Target, a thioesterase from Geodermatophilaceae (possibly a single domain of it): MPRYRMPVTHRPNRDGSAVTSRHVPYYLALEVASDAWARLLDELGDGLLSTADVAVVHTEFDFRRELFTGELDVDVEVTRVGRSSVAFAVALYQRDLLAGTGETVVAQTDEARLVSVPLSPVQRAMLESLVAA

Starting nanobody, numbered sequentially along the chain rather than by an antibody scheme: QVQLVESGGGLVQPGGSLRLSCAASGFTLDDYTLYWVRQAPGKGPEWLSHMKPGGGSVKYTDSVKGRFTISRDNAKNTLYLQMNSLKPDDTAVYYCVAGERRGRFREYWGQGTQVTVSS

The two are predicted to dock like this:
């Protein structure tokens, strides 16, 4: 199960000034979680399955602790491989404390992004190799 | 026209060794991600190993790590799988696959070679 060290920082206020709060709103945490499973897909190899090939069809997340700007440690695991879909479990840690857990399911789409497309035999075999026994 | 032909399969005793070959024509192996995949009776395809273009990075599934070695000979345009310490559970049809990204991921498969590990 890969673990990624991911930065999290605020965007500037509308007037260009820096946000001074150390609190990380939930949508930045979800962005980090999404970047983590996207990175896992990219690491499968050489365009085997890209974020451009998939659509999110389900996501859920539980927040347990307030998050702060700085760095997050993110565990990502493939939990299931469906006919056209892949499920990821994500856990966010900060300073070794569990801050949140989530699941995201993505489905492979056609080029028009209108219908789901079955995973190819190589795509399936590679993704299944990552599922914990 | 892209073509892959596997050879080198056969019957072998447990603990034995085989080297599979995959001859490519119609393309240069060095430009593709190259895979070994097997399919045992009644099971889905199992990824065993792959090698990125240029040969710089190789990976193995845990069940074959340390026993199987992927390699290639660019002069012969041929991919190899050296299989040592074979077990009955390694019995399967073995395929080589070349993959590339052209808009989408595309796969070119050989016809496979049978490996049977039995007393």
């Amino acid at each position: 199960m890969p673990r990624y060290r991911m930065p999290v920082t605020h965007r500037p206020n509308r007037d260009g000034s820096a946000v001074t709060s150390r609190h990380v709103p939930y949508y930045l945490a979800l962005e980090v979680a999404s970047d983590a499973w996207a990175r896992l897909l990219d690491e499968l190899g050489d365009g085997l399955l890209s974020t451009a090939d998939v659509a999110v069809v389900h996501t859920e997340f539980d927040f347990r602790r307030e998050l702060f700007t700085g760095e997050l440690d993110v565990d990502v695991e493939v939990t299931r491989v469906g006919r056209s879909s892949v499920a990821f479990a994500v856990a966010l840690y900060q300073r070794d404390l569990l801050a949140g857990t989530g699941e995201t399911v993505v489905a492979q789409t056609d080029e028009a992004r209108l219908v789901s497309v079955p995973l190819s035999p190589v795509q399936r075999a590679m993704l299944e190799s990552l599922v914990a026994a | 026209q892209v073509q892959l032909v596997e050879s080198g399969g056969g019957l072998v005793q447990p603990g034995g060794s085989l080297r599979l070959s995959c001859a490519a024509s119609g393309f240069t192996l060095d430009d593709y991600t190259l895979y070994w995949v097997r399919q045992a009776p009644g099971k889905g395809p199992e990824w065993l190993s792959h090698m990125k273009p240029g040969g710089g990075s190789v990976k193995y599934t845990d069940s074959v790590k340390g026993r199987f070695t992927i390699s290639r000979d660019n002069a012969k345009n041929t991919l190899y799988l050296q299989m040592n310490s074979l077990k009955p559970d390694d019995t399967a049809v073995y395929y080589c696959v070349a993959g590339e990204r052209r808009g989408r991921f595309r796969e070119y498969w050989g016809q496979g070679t049978q490996v049977t590990v039995s007393s």

The structures and binding effects described here, however plausible, were computed and not measured.

H50I in CDR2 with F105M in CDR3 appeared detrimental to predicted binding. Ile50 packed on target Met126, which His50 had only grazed. However, Phe105 had rested on target Gly47, Leu48 and Val122, and methionine merely brushed Gly47 and Leu48. The nanobody's Trp47 also left target Ser129, and its Glu107 lost a hydrogen bond to the target's Val122 backbone. Losing the flat ring may have outweighed the new packing, though neither change was tested alone.

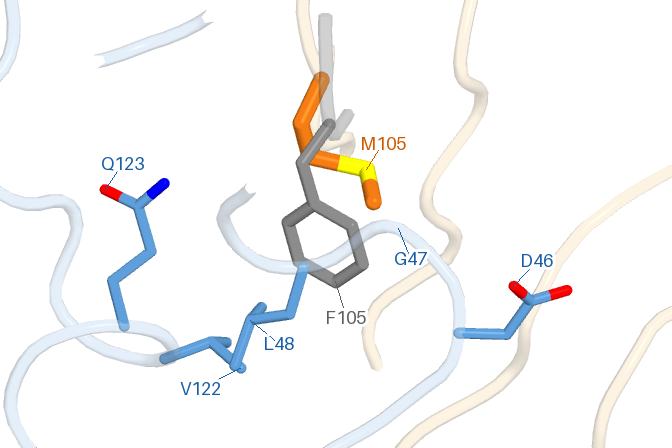
F105M near target Gly47, Leu48 and Val122, with the old side chain gray, the new one orange and target residues blue. These views use one predicted model apiece and draw its polar contacts as dashes; the description keeps to bonds found in a majority of the models.

With T33K in CDR1, the modelled grip on the target was far looser than before. Thr33 had hydrogen-bonded to target Asp46, and the lysine candidate could not be placed reliably. A positive charge might seem a natural partner for aspartate, but the long chain probably did not fit where a short hydroxyl-bearing one had.

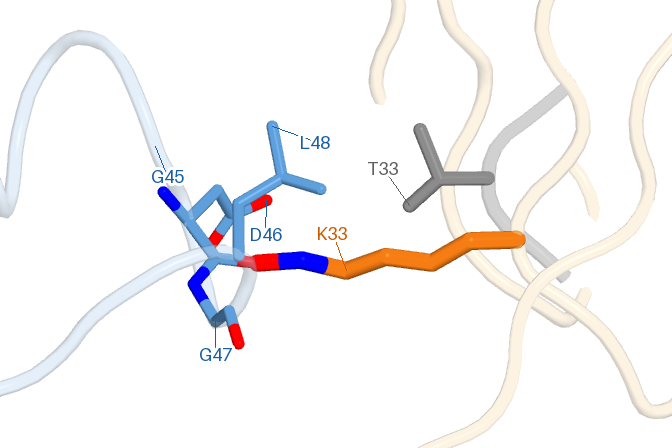
T33K beside target Gly45, Asp46 and Gly47.

The predicted binding call for K52A in CDR2 with F105Y was a gain. Position 52 only skimmed target Asp46 as either residue. Tyr105 kept target Leu48 and exchanged Gly47 and Val122 for Gln123, plausibly a good neighbor for a more polar ring. The nanobody's Pro53 settled against Asp46, while its Arg104 lost a hydrogen bond to the target's Asp110 backbone. Credit could not be divided, and both changes entered the baseline.

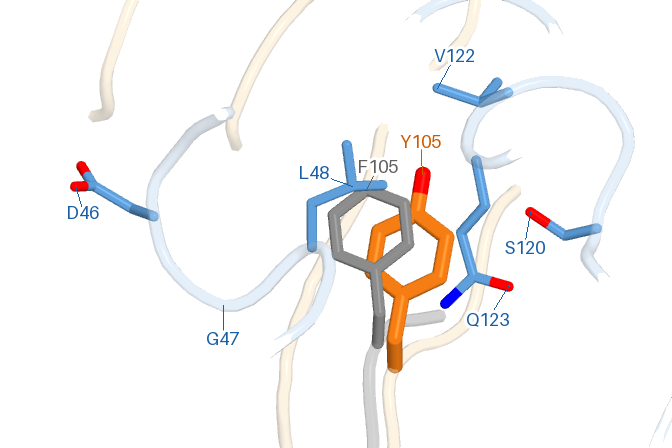
F105Y among target Leu48, Val122 and Gln123.

For T33I with the CDR3 changes R101N and Y105H, the computed binding outlook was strongly negative. No dependable bound structure emerged. Arg101 had formed a salt bridge with target Asp53, packed on Gly47 and hydrogen-bonded to its backbone, a combination unavailable to short, neutral asparagine. The candidate also shrank the ring that had lain on target Leu48 and Gln123 and removed the Thr33 hydroxyl near Asp46. Any of these could have contributed.

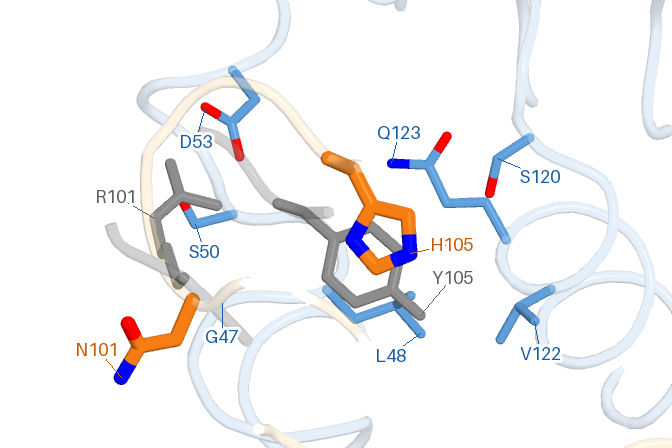
Y105H and R101N with target Gly47, Leu48, Asp53 and Gln123.

For binding to the target, H50W was predicted to be highly detrimental. His50 had lightly touched target Leu44, Gly45 and Met126, and tryptophan packed on the latter two. Meanwhile, the nanobody's Trp47 came off target Ser129 and its Pro53 came off Asp46. The bulky ring may have won local contact by wedging the neighboring surfaces apart.

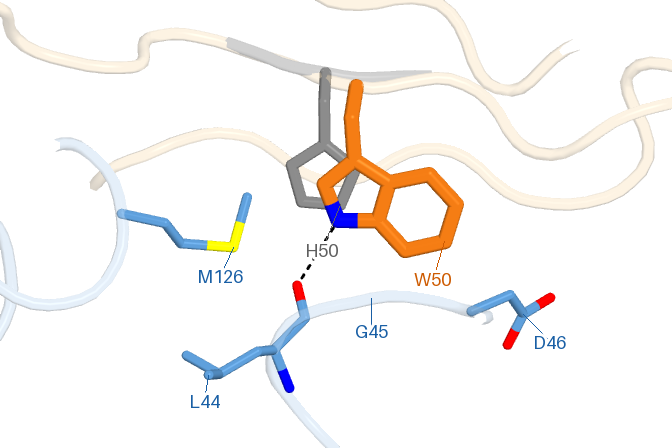
H50W near target Leu44, Gly45 and Met126.

G103H with E107L, both in CDR3, appeared severely detrimental to modelled binding. The candidate had no convincing placement. Gly103 had scarcely reached target Glu111, but Glu107 had hydrogen-bonded to target Ser120 and the Val122 backbone while packing on Val122. Leucine's side chain cannot accept hydrogen bonds, which offered a likely explanation, although replacing a flexible glycine could also have strained the loop.

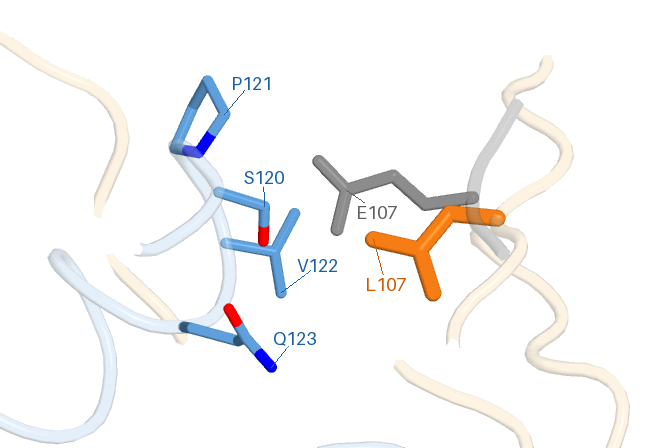
E107L beside target Ser120, Pro121 and Val122.

The Y105W variant's predicted grip was tighter than before. Tryptophan kept tyrosine's packing on target Leu48 and Gln123 and extended it to Gly47. The nanobody's Tyr35 and His50 now packed on target Met126, and Arg104 regained its bond to the target's Asp110 backbone, although Pro53 drew back from Asp46. The broader ring seemed to cover this patch more fully, and it joined the baseline.

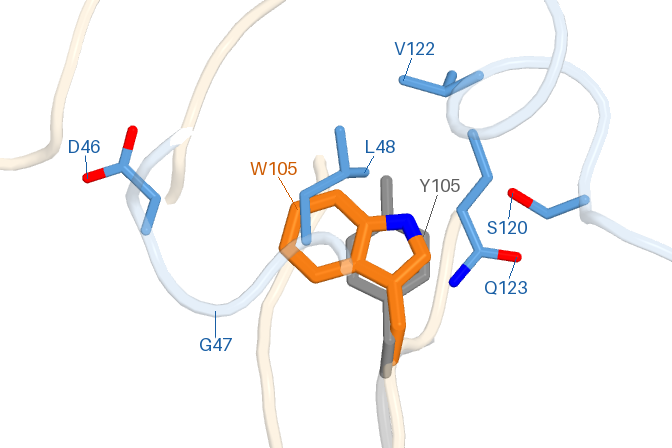
Y105W with target Gly47, Leu48 and Gln123.

The computed binding call for D30R in CDR1 with P53K and G56D in CDR2 was a gain. Positions 30 and 56 made no lasting target contact before or after. Pro53 had grazed target Asp46, whereas Lys53 hydrogen-bonded to it through its own backbone. Proline lacks a backbone NH, so replacing it plausibly supplied a donor, though that change was not isolated. Arg104 again lost its bond to the target's Asp110 backbone. All three changes were carried forward.

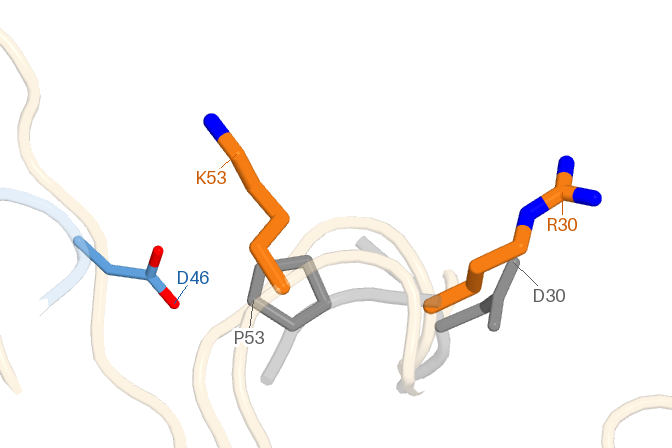
P53K and D30R, shown with target Asp46.

The predicted binding outlook for L34N in CDR1 was neutral. Neither leucine nor asparagine engaged the target, and the baseline kept Leu34. This position usually faces a nanobody's core, so a polar residue could still carry a cost in folding.

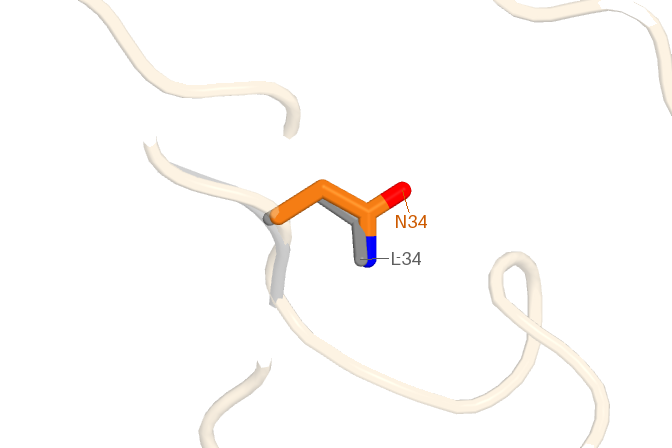
L34N, with no target residue close enough to draw.

For modelled binding, G55S in CDR2 was also neutral. Glycine had made no persistent contact with the target, and the added serine hydroxyl found no partner there. Gly55 stayed.

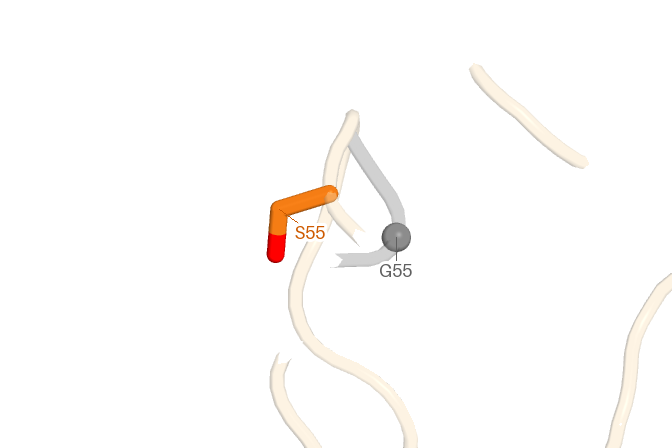
G55S, with no target residue nearby.

T33E with A52L and the CDR3 change V97I appeared detrimental to predicted binding. Thr33 had both packed on and hydrogen-bonded to target Asp46. Glu33 packed on Gly45 and Asp46 and bonded to the Asp46 backbone, but brought two negative charges together. Leu52 reached target Gly45, and Ile97 packed on Val122 as valine had. Arg104 gained bonds to target Thr109 and the Asp110 backbone, while His50 left target Met126 and Lys53 lost its bond to Asp46. Charge repulsion was a plausible contributor.

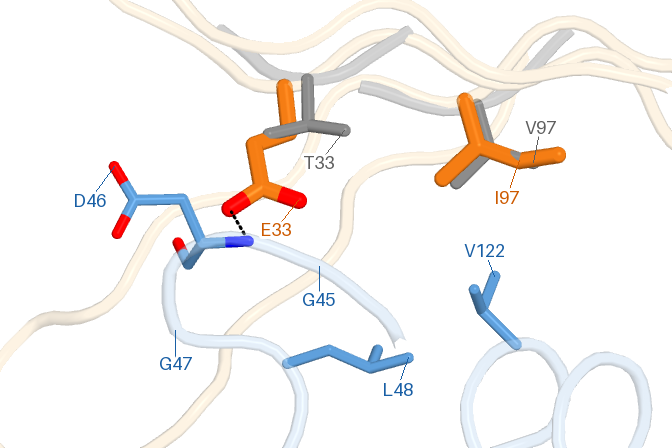
T33E and V97I with target Gly45, Asp46 and Val122.

With R104N and W105Y in CDR3, the expected grip was looser than before. Arg104 had formed a salt bridge with target Asp53 and bonded to the Thr109 backbone, whereas asparagine bonded to the Glu111 backbone instead. Tyr105 kept target Leu48 and Gln123 but traded Gly47 for Ser120. New contacts from the nanobody's Lys59 to target Glu43, and from Arg101 to target Leu48 and Asp53, did not compensate. Tyrosine had already trailed tryptophan here, so the missing salt bridge could not take all the blame.

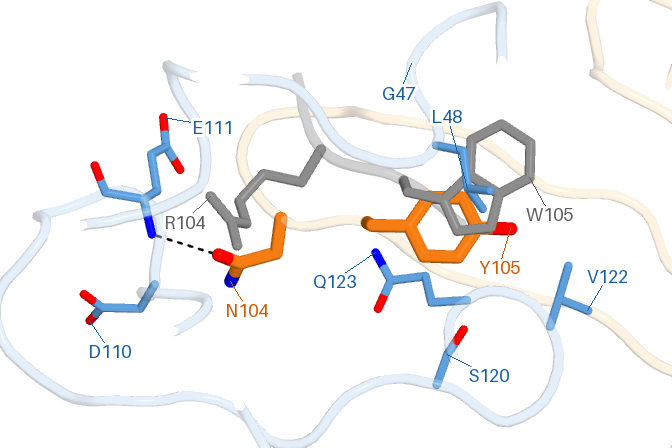
W105Y and R104N with target Leu48, Glu111, Ser120 and Gln123.

The predicted binding call for T33V with E107N was a large loss. The complex could not be modelled with confidence. Valine matches threonine's shape but lacks the hydroxyl suited to target Asp46. Asparagine is polar, but shorter than glutamate and uncharged, so it may have failed to bridge target Ser120 and the Val122 backbone. Their separate costs remained unknown.

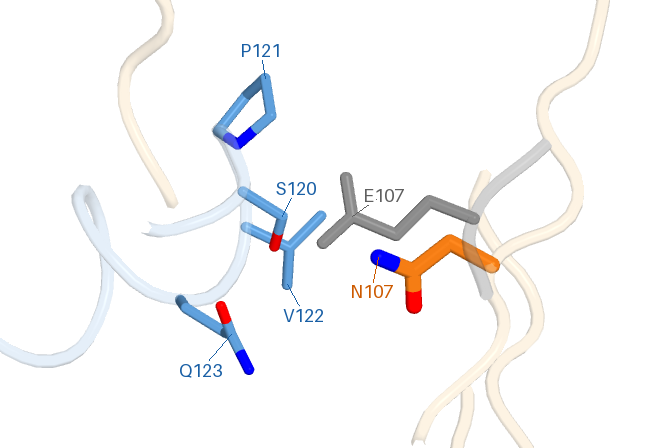
E107N near target Ser120 and Val122.

For Y35W in CDR1 with K53T and R104N, the modelled binding outlook was strongly negative. Trp35 kept tyrosine's contact with target Val122 but exchanged Met126 for Leu48, and His50 also left Met126. Thr53 retained the backbone bond to target Asp46 and added a side-chain bond, while Glu107 gained packing on target Ser120. Asn104 lay against target Asp110 and bonded to the Glu111 backbone, abandoning Asp53 and Thr109. The lost salt bridge and Met126 packing probably outweighed the additions.

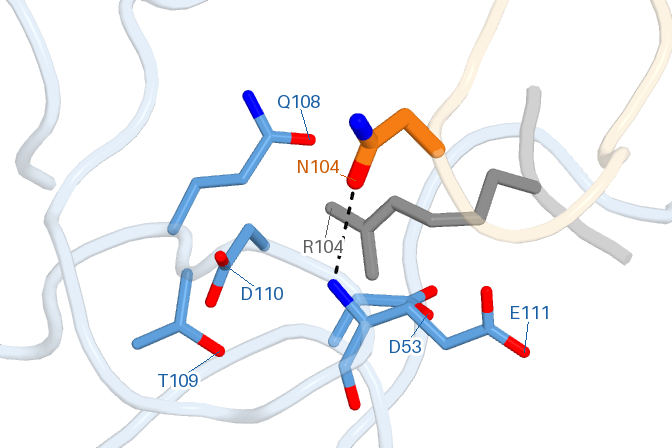
R104N with target Asp53, Thr109, Asp110 and Glu111.

For binding to the target, R30Y was computed to be neutral. Neither side chain held a contact with it, suggesting that arginine here had mattered little to the earlier gain. The baseline retained Arg30.

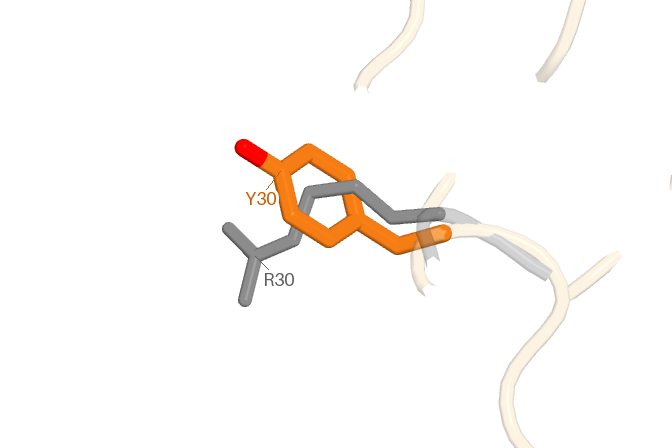
R30Y, with no target residue within drawing range.

Y35D appeared detrimental to predicted binding. Tyr35 had spanned target Val122 and Met126, but aspartate reached only Val122, and the nearby Thr33 lost its hydrogen bond to target Asp46. A short, charged side chain seemed a poor cover for this hydrophobic helix face.

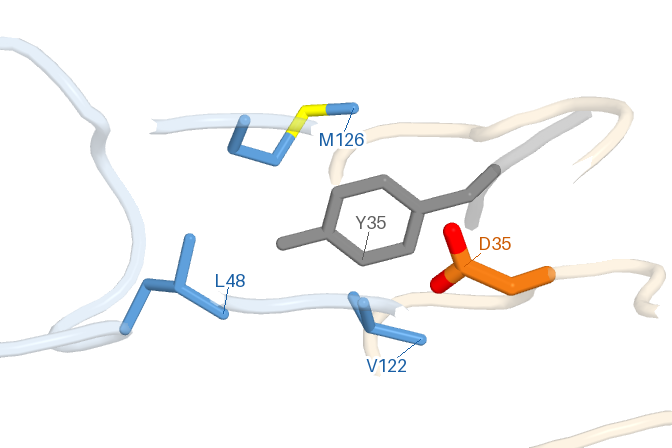
Y35D facing target Val122 and Met126.

The modelled grip of the T33Y, V97I and R104G variant was far looser than before. Tyr33 packed on target Asp46 and Gly47 without threonine's hydrogen bond, and Ile97 stayed on Val122. Gly104 only brushed target Glu111, giving up arginine's links to Asp53 and Thr109. Lys59 gained a bond to the target's Glu43 backbone, but His50 left target Met126 and Lys53 no longer bonded to Asp46. Weaker anchoring at both target aspartates was a likely cause.

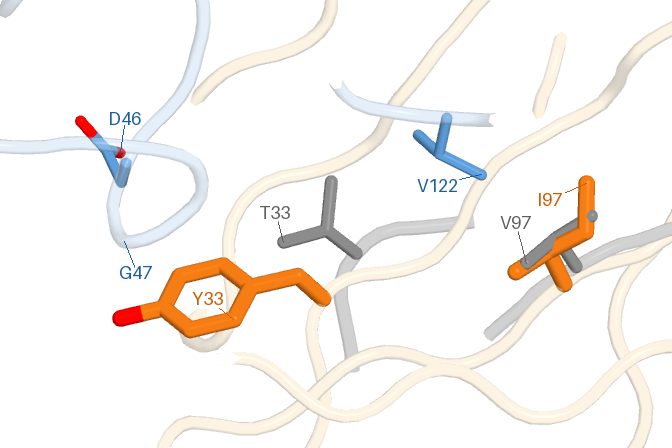
T33Y and V97I with target Asp46, Gly47 and Val122.

The computed binding call for Y35L was a loss. Leucine made only glancing contact with target Val122 and Met126, where tyrosine had packed. His50 came off target Met126 and Trp105 off Gly47, despite new hydrogen bonds from Lys59, Arg101 and Arg104 to the target's Glu43 backbone, Ser50 and Thr109, respectively. Hydrophobicity alone was apparently insufficient without tyrosine's reach and shape.

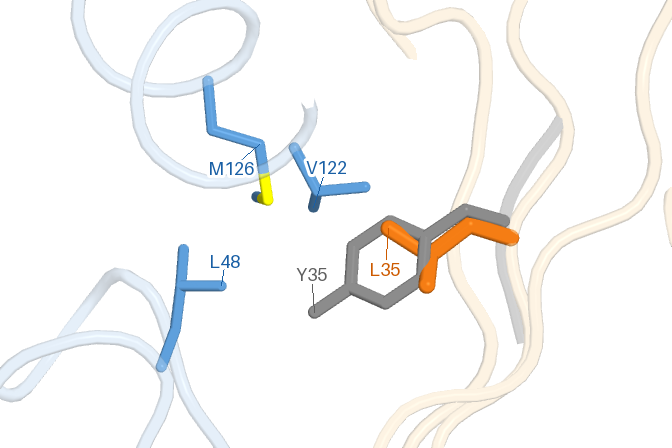
Y35L near target Leu48, Val122 and Met126.

The best design overall carried D30R, K52A, P53K, G56D and F105W. It was predicted to bind far better than the starting nanobody, with a confidently modelled interface.

Final sequence: QVQLVESGGGLVQPGGSLRLSCAASGFTLRDYTLYWVRQAPGKGPEWLSHMAKGGDSVKYTDSVKGRFTISRDNAKNTLYLQMNSLKPDDTAVYYCVAGERRGRWREYWGQGTQVTVSS

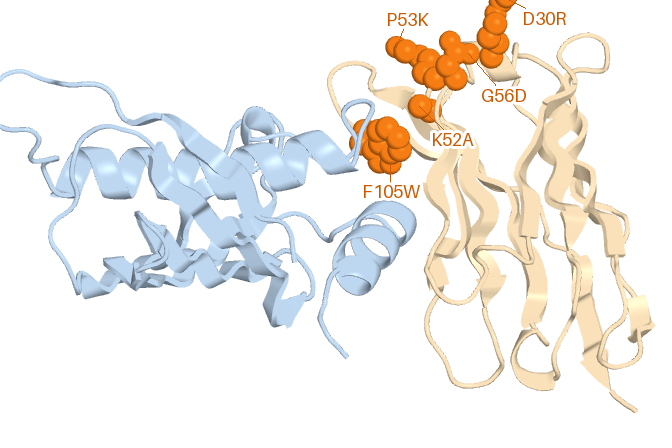
The whole final complex, with the target pale blue, the nanobody pale orange and side chains that differ from the start as orange spheres.

The predictions favored a binder that covered the target's helix from Pro121 to Ser129 with well-fitted, mostly aromatic side chains. Tyr35 lay on target Val122 and Met126, His50 on Met126, and Val97 on Val122. Framework Trp47 covered target Ala125, Met126 and Ser129, and Trp109 covered Pro121. Position 105 did best with a broad ring, tryptophan spanning target Gly47, Leu48 and Gln123.

Around that packing, the models favored short, hydroxyl-bearing Thr33 and a hydrogen-bonding backbone at position 53 for target Asp46. They also favored long, positive Arg101 and Arg104 for target Asp53, and the Glu107 carboxylate for target Ser120 and the Val122 backbone. Support for the arginines and glutamate came from their contacts and from combined changes.

The predictions argued against long, acidic or nonpolar replacements at 33, extra bulk at 50, smaller side chains at 35 or 105, and removing the charges at 101, 104 or 107. The substitutions tried alone at 30, 34 and 55, all clear of the target, made little difference.